Designing an antibody Fv against an Actinomycetes thioesterase

The target thioesterase, whose residues appear without a prefix: MSETTQIKRARRQRPTLPTLAELDELGAVVTMPAPPEWEDLNGHVNVTHHYGFHFKILHKSFQNLGIDGDYINQHQLSTFTVEQHLSFNSEVLIGQEVSGHFRLLDRNSKLLHGICFMANRETGQIASVIEFIEAHVDLKTRRTAGWHPDLAEIVDGVLTKHRQLSWEAPLSGSMGLH

The starting Fv, with heavy (H:) and light (L:) chains each numbered sequentially: VH: QVQLVQSGAEVKKPGASVKVSCKASGYTLDDSSMSWVRQAPGQGLEWMGVIFYGGYTKYAQKLQGRVTMTTDTSTSTAYMELRSLRSDDTAVYYCARQKSFSMAVWGQGTTVTVSS VL: DIQMTQSPSSLSASVGDRVTITCRASEDVYNFFSWYQQKPGKAPKLLIYAASKLETGVPSRFSGSGSGTDFTLTISSLQPEDFATYYCQQVYRPYTFGQGTKLEIK

In silico complex, binder last:
């Protein structure tokens, strides 16, 4: 099946969001109440703070993989966002508890494909979703670079666990690794 | 201030197991990785394995199948268990907190003597 | 397995001397490389990480250089407290130590 045909089929499907119970199979990377400073003029969490929360999920998840400030500073290796797709599915009110979840989808020698979820713990709904591609980059050359072998093994271990989940990730249909 | 305090010296017979503990203070174990290194009398340093935050482990090939590394985050304690002990397992066993794969903070060492 | 070969295995030097110790990796380890100091009866102490970065609290007379396969530890003016055994370590692929270099007072 050609790449063009595959993208077309995925874009025409409306992805099914996981239930909260399905998300909890991943565990939460962060859980917190929506704080007052996230409020927009309509009394809801502003879209920029949905994105900010997803950045918090990504940042903590990458730290858990071993890509933290020490790794970046000591080796001049980091990750750069290549592509993101953010979707908004339901609102969050100030004070409601939200949880962030991180699922790896694929990797190659230099790229990571994953998806993050912001879940409203009080309504049981998925508030927003980011699918992403991140590149491992040598900051000196500003070109992609191969993973440290231990990071690759950690990532592969997480991928193995995440591929065993019974539910399909709600893919955008516009991203993937070759 | 980070400090690692290990359990006391042990004398074991061949075929037994030993479990060495390493209690951390000044940080939580889920913030960093813990390596284990041993040193036989009069010999150099030998890396045994690592437990990464998130629980993933990697062991030196010669020890694969005989060693298990775990953590208990509620007590900030890492453990290394070596099974089927032999006389050439006699060594000082160190835990070390990793910082970007280098071993930045070391425990005081635990002497394990294996003799009949 | 990546083999780490230190040179020399031992040396004698006087206080004030400039000392160099070398380490060669059997494969490219980039800058995933460290130097340690160990005194008798004590745990090792990290001196240099990422091939050339000085660990906090380590005197500036210690320096590391190199990348890839060839690495050097230099002590610019030897002090009495520097007499110890020095180990190199690669931390790129299941970690290995060099055999050590014993630095003795002349």
């Amino acid at each position: 099946m050609s790449e063009t045909t595959q993208i077309k089929r995925a874009r025409r499907q409306r992805p099914t969001l996981p239930t909260l119970a399905e998300l909890d199979e991943l565990g939460a990377v962060v859980t917190m109440p929506a704080p007052p400073e996230w409020e927009d003029l309509n009394g809801h969490v502003n879209v920029t703070h949905h994105y900010g929360f997803h950045f918090k999920i990504l940042h903590k998840s990458f730290q858990n993989l071993g890509i933290d400030g020490d790794y970046i500073n000591q080796h001049q290796l980091s990750t750069f966002t290549v592509e993101q797709h953010l979707s908004f599915n339901s609102e969050v009110l100030i004070g409601q508890e939200v949880s962030g979840h991180f699922r790896l989808l694929d990797r190659n020698s230099k790229l990571l494909h994953g998806i993050c979820f912001m879940a409203n713990r009080e309504t049981g709904q998925i508030a927003s979703v980011i699918e992403f591609i991140e590149a491992h980059v040598d900051l000196k050359t500003r070109r992609t670079a191969g993973w440290h072998p231990d990071l690759a093994e950690i990532v592969d271990g997480v991928l193995t666990k995440h591929r065993q989940l019974s539910w399909e990730a709600p893919l955008s249909g516009s991203m993937g690794l070759h | 201030q980070v400090q690692l305090v290990q359990s006391g010296a042990e004398v074991k017979k061949p075929g037994a197991s030993v479990k060495v503990s390493c209690k951390a203070s000044g940080y939580t174990l889920d913030d960093s990785s813990m390596s284990w290194v041993r040193q036989a009398p009069g010999q150099g340093l030998e890396w045994m394995g690592v437990i990464f935050y998130g629980g993933y482990t990697k062991y030196a090939q010669k020890l694969q199948g005989r060693v298990t590394m775990t953590t208990d985050t509620s007590t900030s304690t890492a453990y290394m268990e070596l099974r089927s002990l032999r006389s050439d397992d006699t060594a000082v066993y160190y835990c070390a907190r990793q910082k970007s794969f280098s071993m930045a903070v070391w425990g005081q060492g635990t002497t394990v003597t294996v003799s009949s | 397995d990546i083999q780490m070969t230190q040179s020399p295995s031992s040396l004698s030097a006087s206080v004030g001397d400039r000392v160099t110790i070398t380490c060669r990796a059997s494969e490219d380890v980039y800058n995933f490389f460290s130097w340690y100091q160990q005194k008798p009866g004590k745990a090792p102490k990290l001196l240099i990480y990422a091939a050339s970065k000085l660990e906090t609290g380590v005197p500036s007379r210690f320096s590391g250089s190199g990348s890839g396969t060839d690495f050097t530890l230099t002590i610019s003016s030897l002090q009495p407290e520097d007499f110890a055994t020095y180990y190199c370590q690669q931390v790129y692929r299941p970690y290995t130590f060099g055999q050590g270099t014993k630095l003795e007072i002349k």

All structures and binding effects here are predictions from computer-modelled interfaces, not measurements.

1. If we make H:Y53K, L:V91T and L:Y95R, do we lose predicted affinity? No, we gain a great deal. The starting Fv has no reliable pose, whereas this mutant settles onto the target. In CDR-H2, H:Lys53 forms a salt bridge with Asp68, hydrogen-bonds to the Gln63 backbone and rests against Asn64. In CDR-L3, L:Arg95 pairs with Asp150, and the L:Thr91 backbone hydrogen-bonds to His148. Positive side chains plausibly suit these acidic spots better than tyrosines do, though no single change can take the credit. This mutant becomes the incumbent, the design to beat.

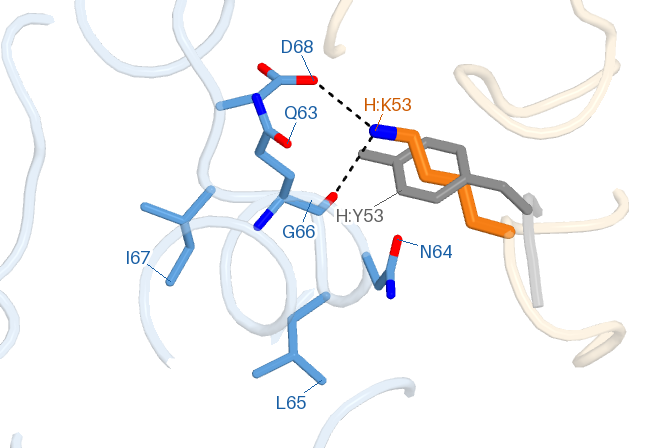
H:Y53K near target Gln63, Asn64 and Asp68, with the old side chain gray, the new one orange and target residues blue. Only one of the repeated predictions is pictured each time, with dashes for its possible hydrogen bonds; a bond that most other predictions lack is treated as absent in the text.

2. If H:S100D and L:F32N were made, would you expect a stronger or weaker binder? Far weaker, by prediction, and without a dependable pose. In the incumbent, H:Ser100 of CDR-H3 lies against Asp70, while L:Phe32 of CDR-L1 packs on His75, Leu77 and His148. Aspartate could repel Asp70, and asparagine cannot supply the ring's broad nonpolar face. Either may be responsible, and neither is kept.

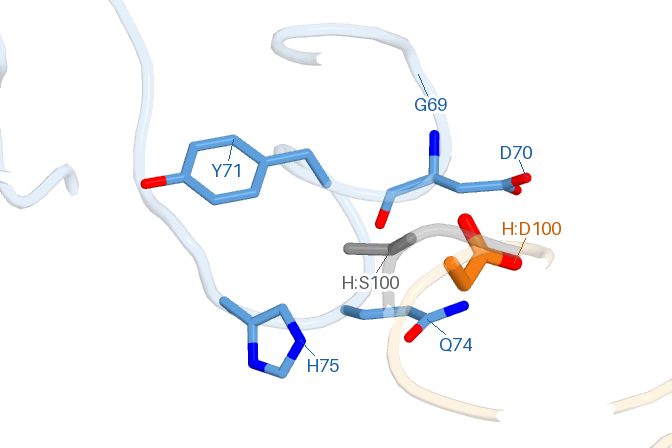
H:S100D, laid onto the incumbent's pose, near target Asp70, Tyr71 and Gln74.

3. Would H:F52L, H:S100G and L:N31T together be a gain or a loss for predicted binding? A loss. In CDR-H2, H:Phe52 packs on Asp150 and Ile154, while the smaller leucine touches Leu65 and Ile154. H:Gly100 meets Asp70 through a backbone hydrogen bond instead of serine's packing. In CDR-L1, L:Thr31 keeps asparagine's hydrogen bond to His75 but not its packing. H:Tyr56 also leaves Gly157, and H:Phe101 leaves Asp150. A looser fit along the helix carrying Asp150 may be the cost, and the incumbent stays.

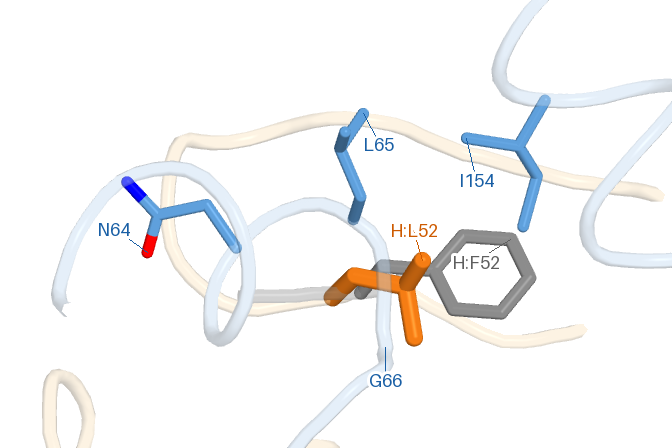
H:F52L, with the old binder laid onto the new pose, near target Asn64, Leu65 and Ile154.

4. Does combining H:K58Y with H:S100R raise, lower or preserve predicted binding? It lowers it sharply, and the pose becomes uncertain. Tyrosine cannot reproduce the salt bridge that H:Lys58 of CDR-H2 makes with Glu153. Arginine might seem a natural partner for Asp70, but it may be too bulky for the serine's place. The two effects cannot be separated, and both changes are dropped.

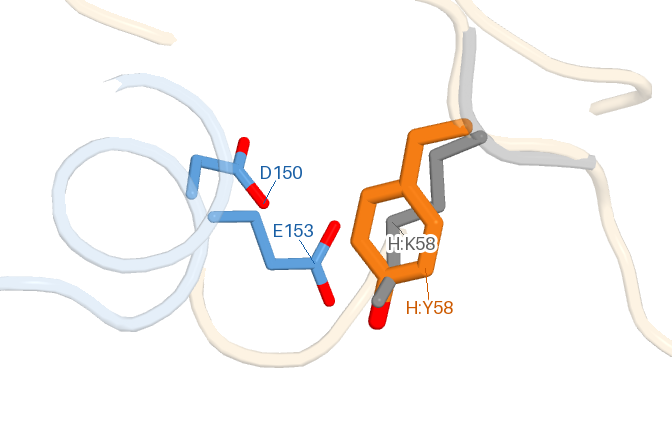
H:K58Y, laid onto the incumbent's pose, beside target Asp150 and Glu153.

5. Would H:G54I disrupt binding in the model? No, it enhances it. H:Gly54 in CDR-H2 makes no lasting contact, whereas isoleucine packs on both Asn64 and Ile154, and H:Phe101 gains contact with His75. The branched, nonpolar side chain probably fills vacant space between two target helices. As the only change, it earns the credit, and this mutant is the new incumbent.

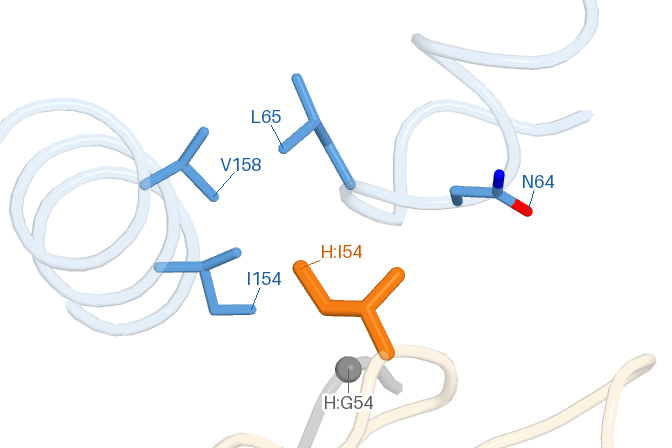
H:G54I among target Asn64, Leu65, Ile154 and Val158.

6. For the mutant with H:S100D, L:F32Y and L:Y92N, which way does predicted binding move? Steeply downward, with no trustworthy pose left. Aspartate again replaces the serine beside Asp70, and a hydroxyl is added to the ring that packs on His75, Leu77 and His148. In CDR-L3, L:Tyr92 lies on His148 and Pro149 and hydrogen-bonds to His148 through its backbone; asparagine could keep that bond but hardly the packing. H:S100D is a suspect, being shared with mutant 2, but its companions could be as harmful. The incumbent stands.

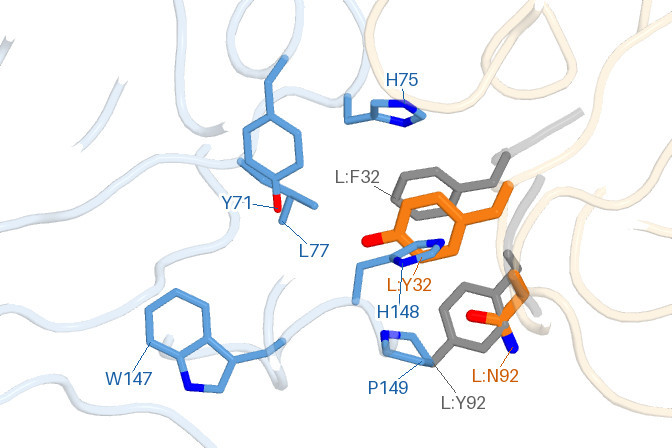
L:F32Y and L:Y92N near target His75, Leu77, His148 and Pro149.

7. If we make L:A50S, do we lose predicted affinity? Yes, it falls. L:Ala50 in CDR-L2 packs on Gln74, and serine instead hydrogen-bonds to that residue's backbone. H:Ser100 gains a hydrogen bond to His75, but L:Asn31 loses its bonds to His75 and the Gln74 backbone. The hydroxyl seems to disturb an existing polar network, so a new hydrogen bond need not be a net gain. Alanine stays.

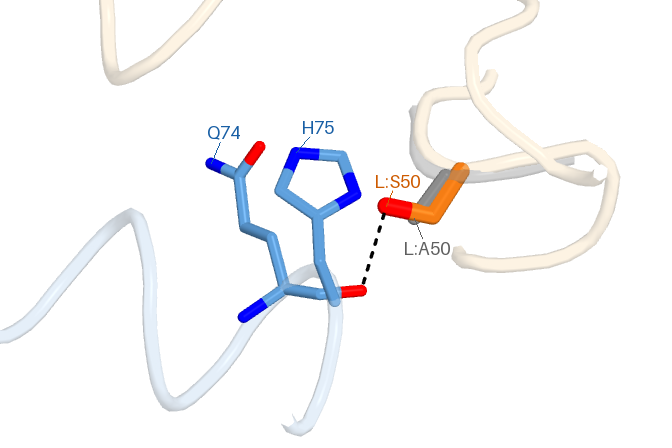
L:A50S beside target Gln74 and His75.

8. With H:I54R, H:S102A and L:Y49F, would you expect a stronger or weaker binder? Weaker, the model predicts. Arginine only grazes Asn64, giving up isoleucine's packing there and on Ile154. H:102 in CDR-H3 has no stable contact as serine or alanine, and framework position L:49 packs on Gln74 with either ring. H:Tyr56 gains a hydrogen bond to Glu153, while H:Lys58 stops packing on Glu153 and H:Phe101 leaves His75. Losing the isoleucine is the likeliest cause, although it is not isolated here. None of the changes is adopted.

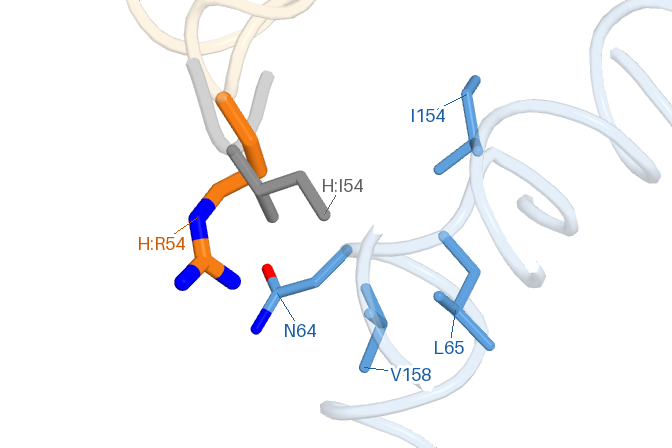
H:I54R near target Asn64, Leu65 and Ile154.

9. Would L:E55Q be a gain or a loss for computed binding? Neither one. This CDR-L2 position has no persistent target contact as glutamate or glutamine, which probably explains why removing its charge matters so little. The incumbent keeps its glutamate.

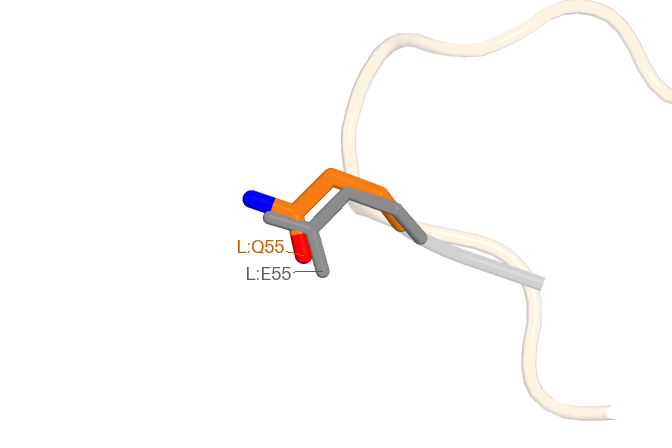
L:E55Q, with no target residue close enough to be drawn.

10. Do H:K99T, L:A50M and L:R95Y raise, lower or preserve predicted binding? They lower it greatly, and the model finds no convincing pose. Threonine removes the long, positive CDR-H3 side chain that lies against Asp70. Methionine may crowd Gln74, where alanine fits. Restoring tyrosine at L:95 gives up the salt bridge to Asp150. Any of these could contribute, and all are discarded.

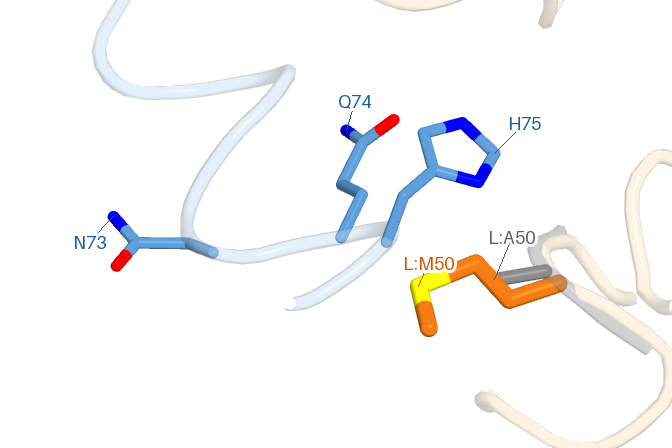
L:A50M near target Asn73, Gln74 and His75.

11. Would H:K99L with L:R95D disrupt binding in the model? Yes, severely, again leaving no credible pose. Leucine takes away the positive charge near Asp70, and aspartate puts a negative one where L:Arg95 pairs with Asp150. Together with mutant 10, this suggests that at least one of these basic residues is important, without showing which. Both are retained.

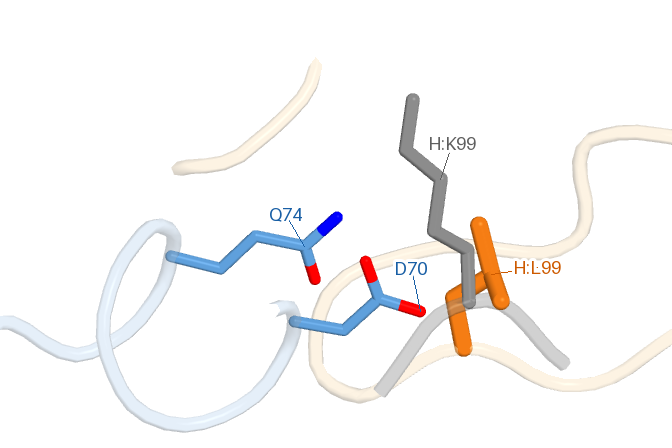
H:K99L near target Asp70 and Gln74.

12. For the H:F101V mutant, which way does predicted binding move? Far downward. H:Phe101 in CDR-H3 packs on Tyr71, His75, His148 and Asp150, while valine reaches only His148. H:Lys58 also loses a salt bridge with Asp150, and L:Asn31 its hydrogen bond to the Gln74 backbone. The large ring appears to tie separate parts of the site together and steady neighboring contacts. Phenylalanine stays.

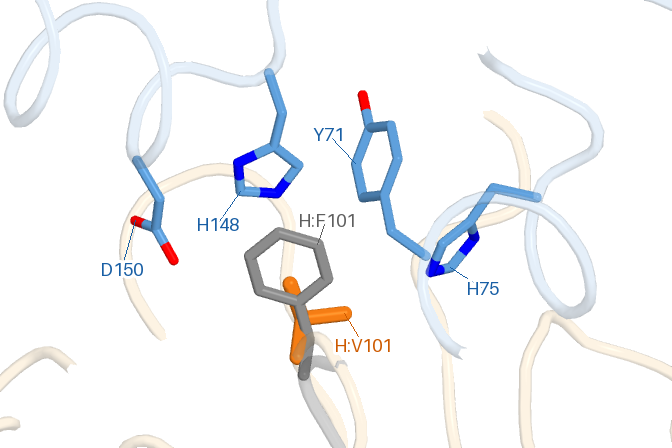
H:F101V among target Tyr71, His75, His148 and Asp150.

13. If we make H:L29I and L:Y30S, do we lose predicted affinity? No, we gain it. Neither H:29 in CDR-H1 nor L:30 in CDR-L1 touches the target consistently, before or after, so the contacts do not explain the result. An indirect effect on loop shape is possible. Both changes go forward in the new incumbent.

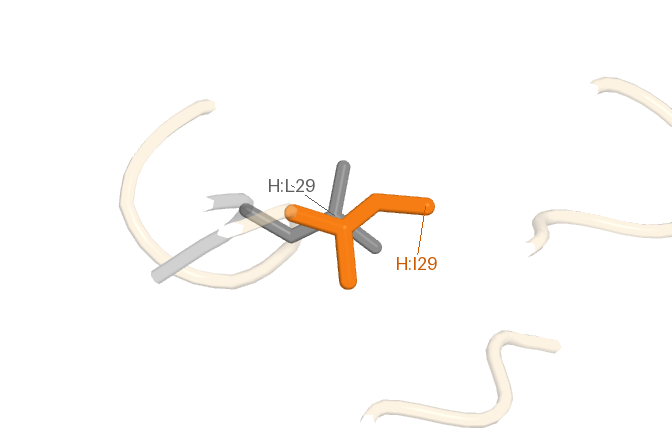
H:L29I, with no target residue near enough to be shown.

14. If H:I54H were made, would you expect a stronger or weaker binder? Much weaker, according to the prediction. Histidine keeps the packing on Ile154 but loses Asn64, and L:Arg93 in CDR-L3 comes off Pro149. A flat, polar ring probably fits this gap less well than a branched hydrocarbon, though the contacts hardly account for so large a drop. The incumbent holds.

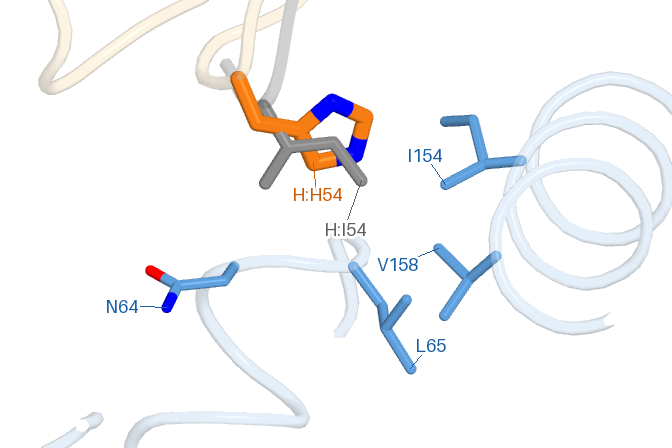
H:I54H near target Asn64, Ile154 and Val158.

15. Would H:I54D be a gain or a loss for predicted binding? A loss, though milder than with histidine. Aspartate leaves Asn64 and only brushes Ile154. H:Tyr56 gains a hydrogen bond to Glu153 but stops packing on Ile154 and Gly157, and L:Arg93 again loses Pro149. A short, charged side chain seems ill suited to this largely nonpolar spot, so isoleucine remains.

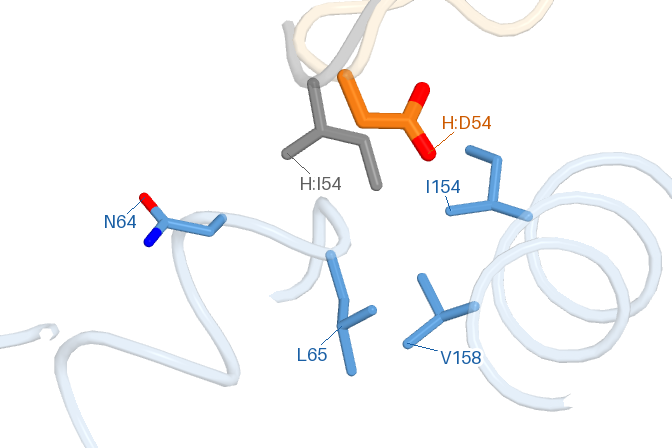
H:I54D near target Asn64, Leu65 and Ile154.

The best design overall is mutant 13, carrying H:L29I, H:Y53K, H:G54I, L:Y30S, L:V91T and L:Y95R. It has a confidently modelled interface and far better predicted binding than the start.

Its sequence: VH: QVQLVQSGAEVKKPGASVKVSCKASGYTIDDSSMSWVRQAPGQGLEWMGVIFKIGYTKYAQKLQGRVTMTTDTSTSTAYMELRSLRSDDTAVYYCARQKSFSMAVWGQGTTVTVSS VL: DIQMTQSPSSLSASVGDRVTITCRASEDVSNFFSWYQQKPGKAPKLLIYAASKLETGVPSRFSGSGSGTDFTLTISSLQPEDFATYYCQQTYRPRTFGQGTKLEIK

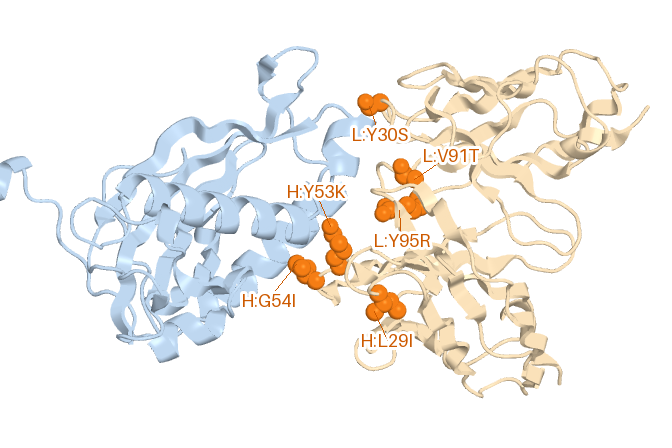
The final complex, with the target pale blue, the binder pale orange and side chains that differ from the start as orange spheres.

What does this target want from a binder? The predictions favor positive side chains facing its acidic residues: H:Lys53 at Asp68, H:Lys58 at Asp150 and Glu153, H:Lys99 at Asp70 and L:Arg95 at Asp150. They favor aromatic rings around His75, His148 and Pro149, supplied by H:Phe101, L:Phe32 and L:Tyr92. Around Ile154, they favor nonpolar packing from H:Phe52, H:Tyr56 and H:Ile54, which also reaches Asn64. Small residues appear to suit H:100 and L:50, with L:Asn31 hydrogen-bonding to Gln74 and His75 nearby.

Single changes give the firmest evidence, and they argue against shrinking H:Phe101 to valine, putting histidine or aspartate at H:54, or adding a hydroxyl at L:50. Combined changes also warn, less conclusively, against removing the basic residues or placing either charge at H:100.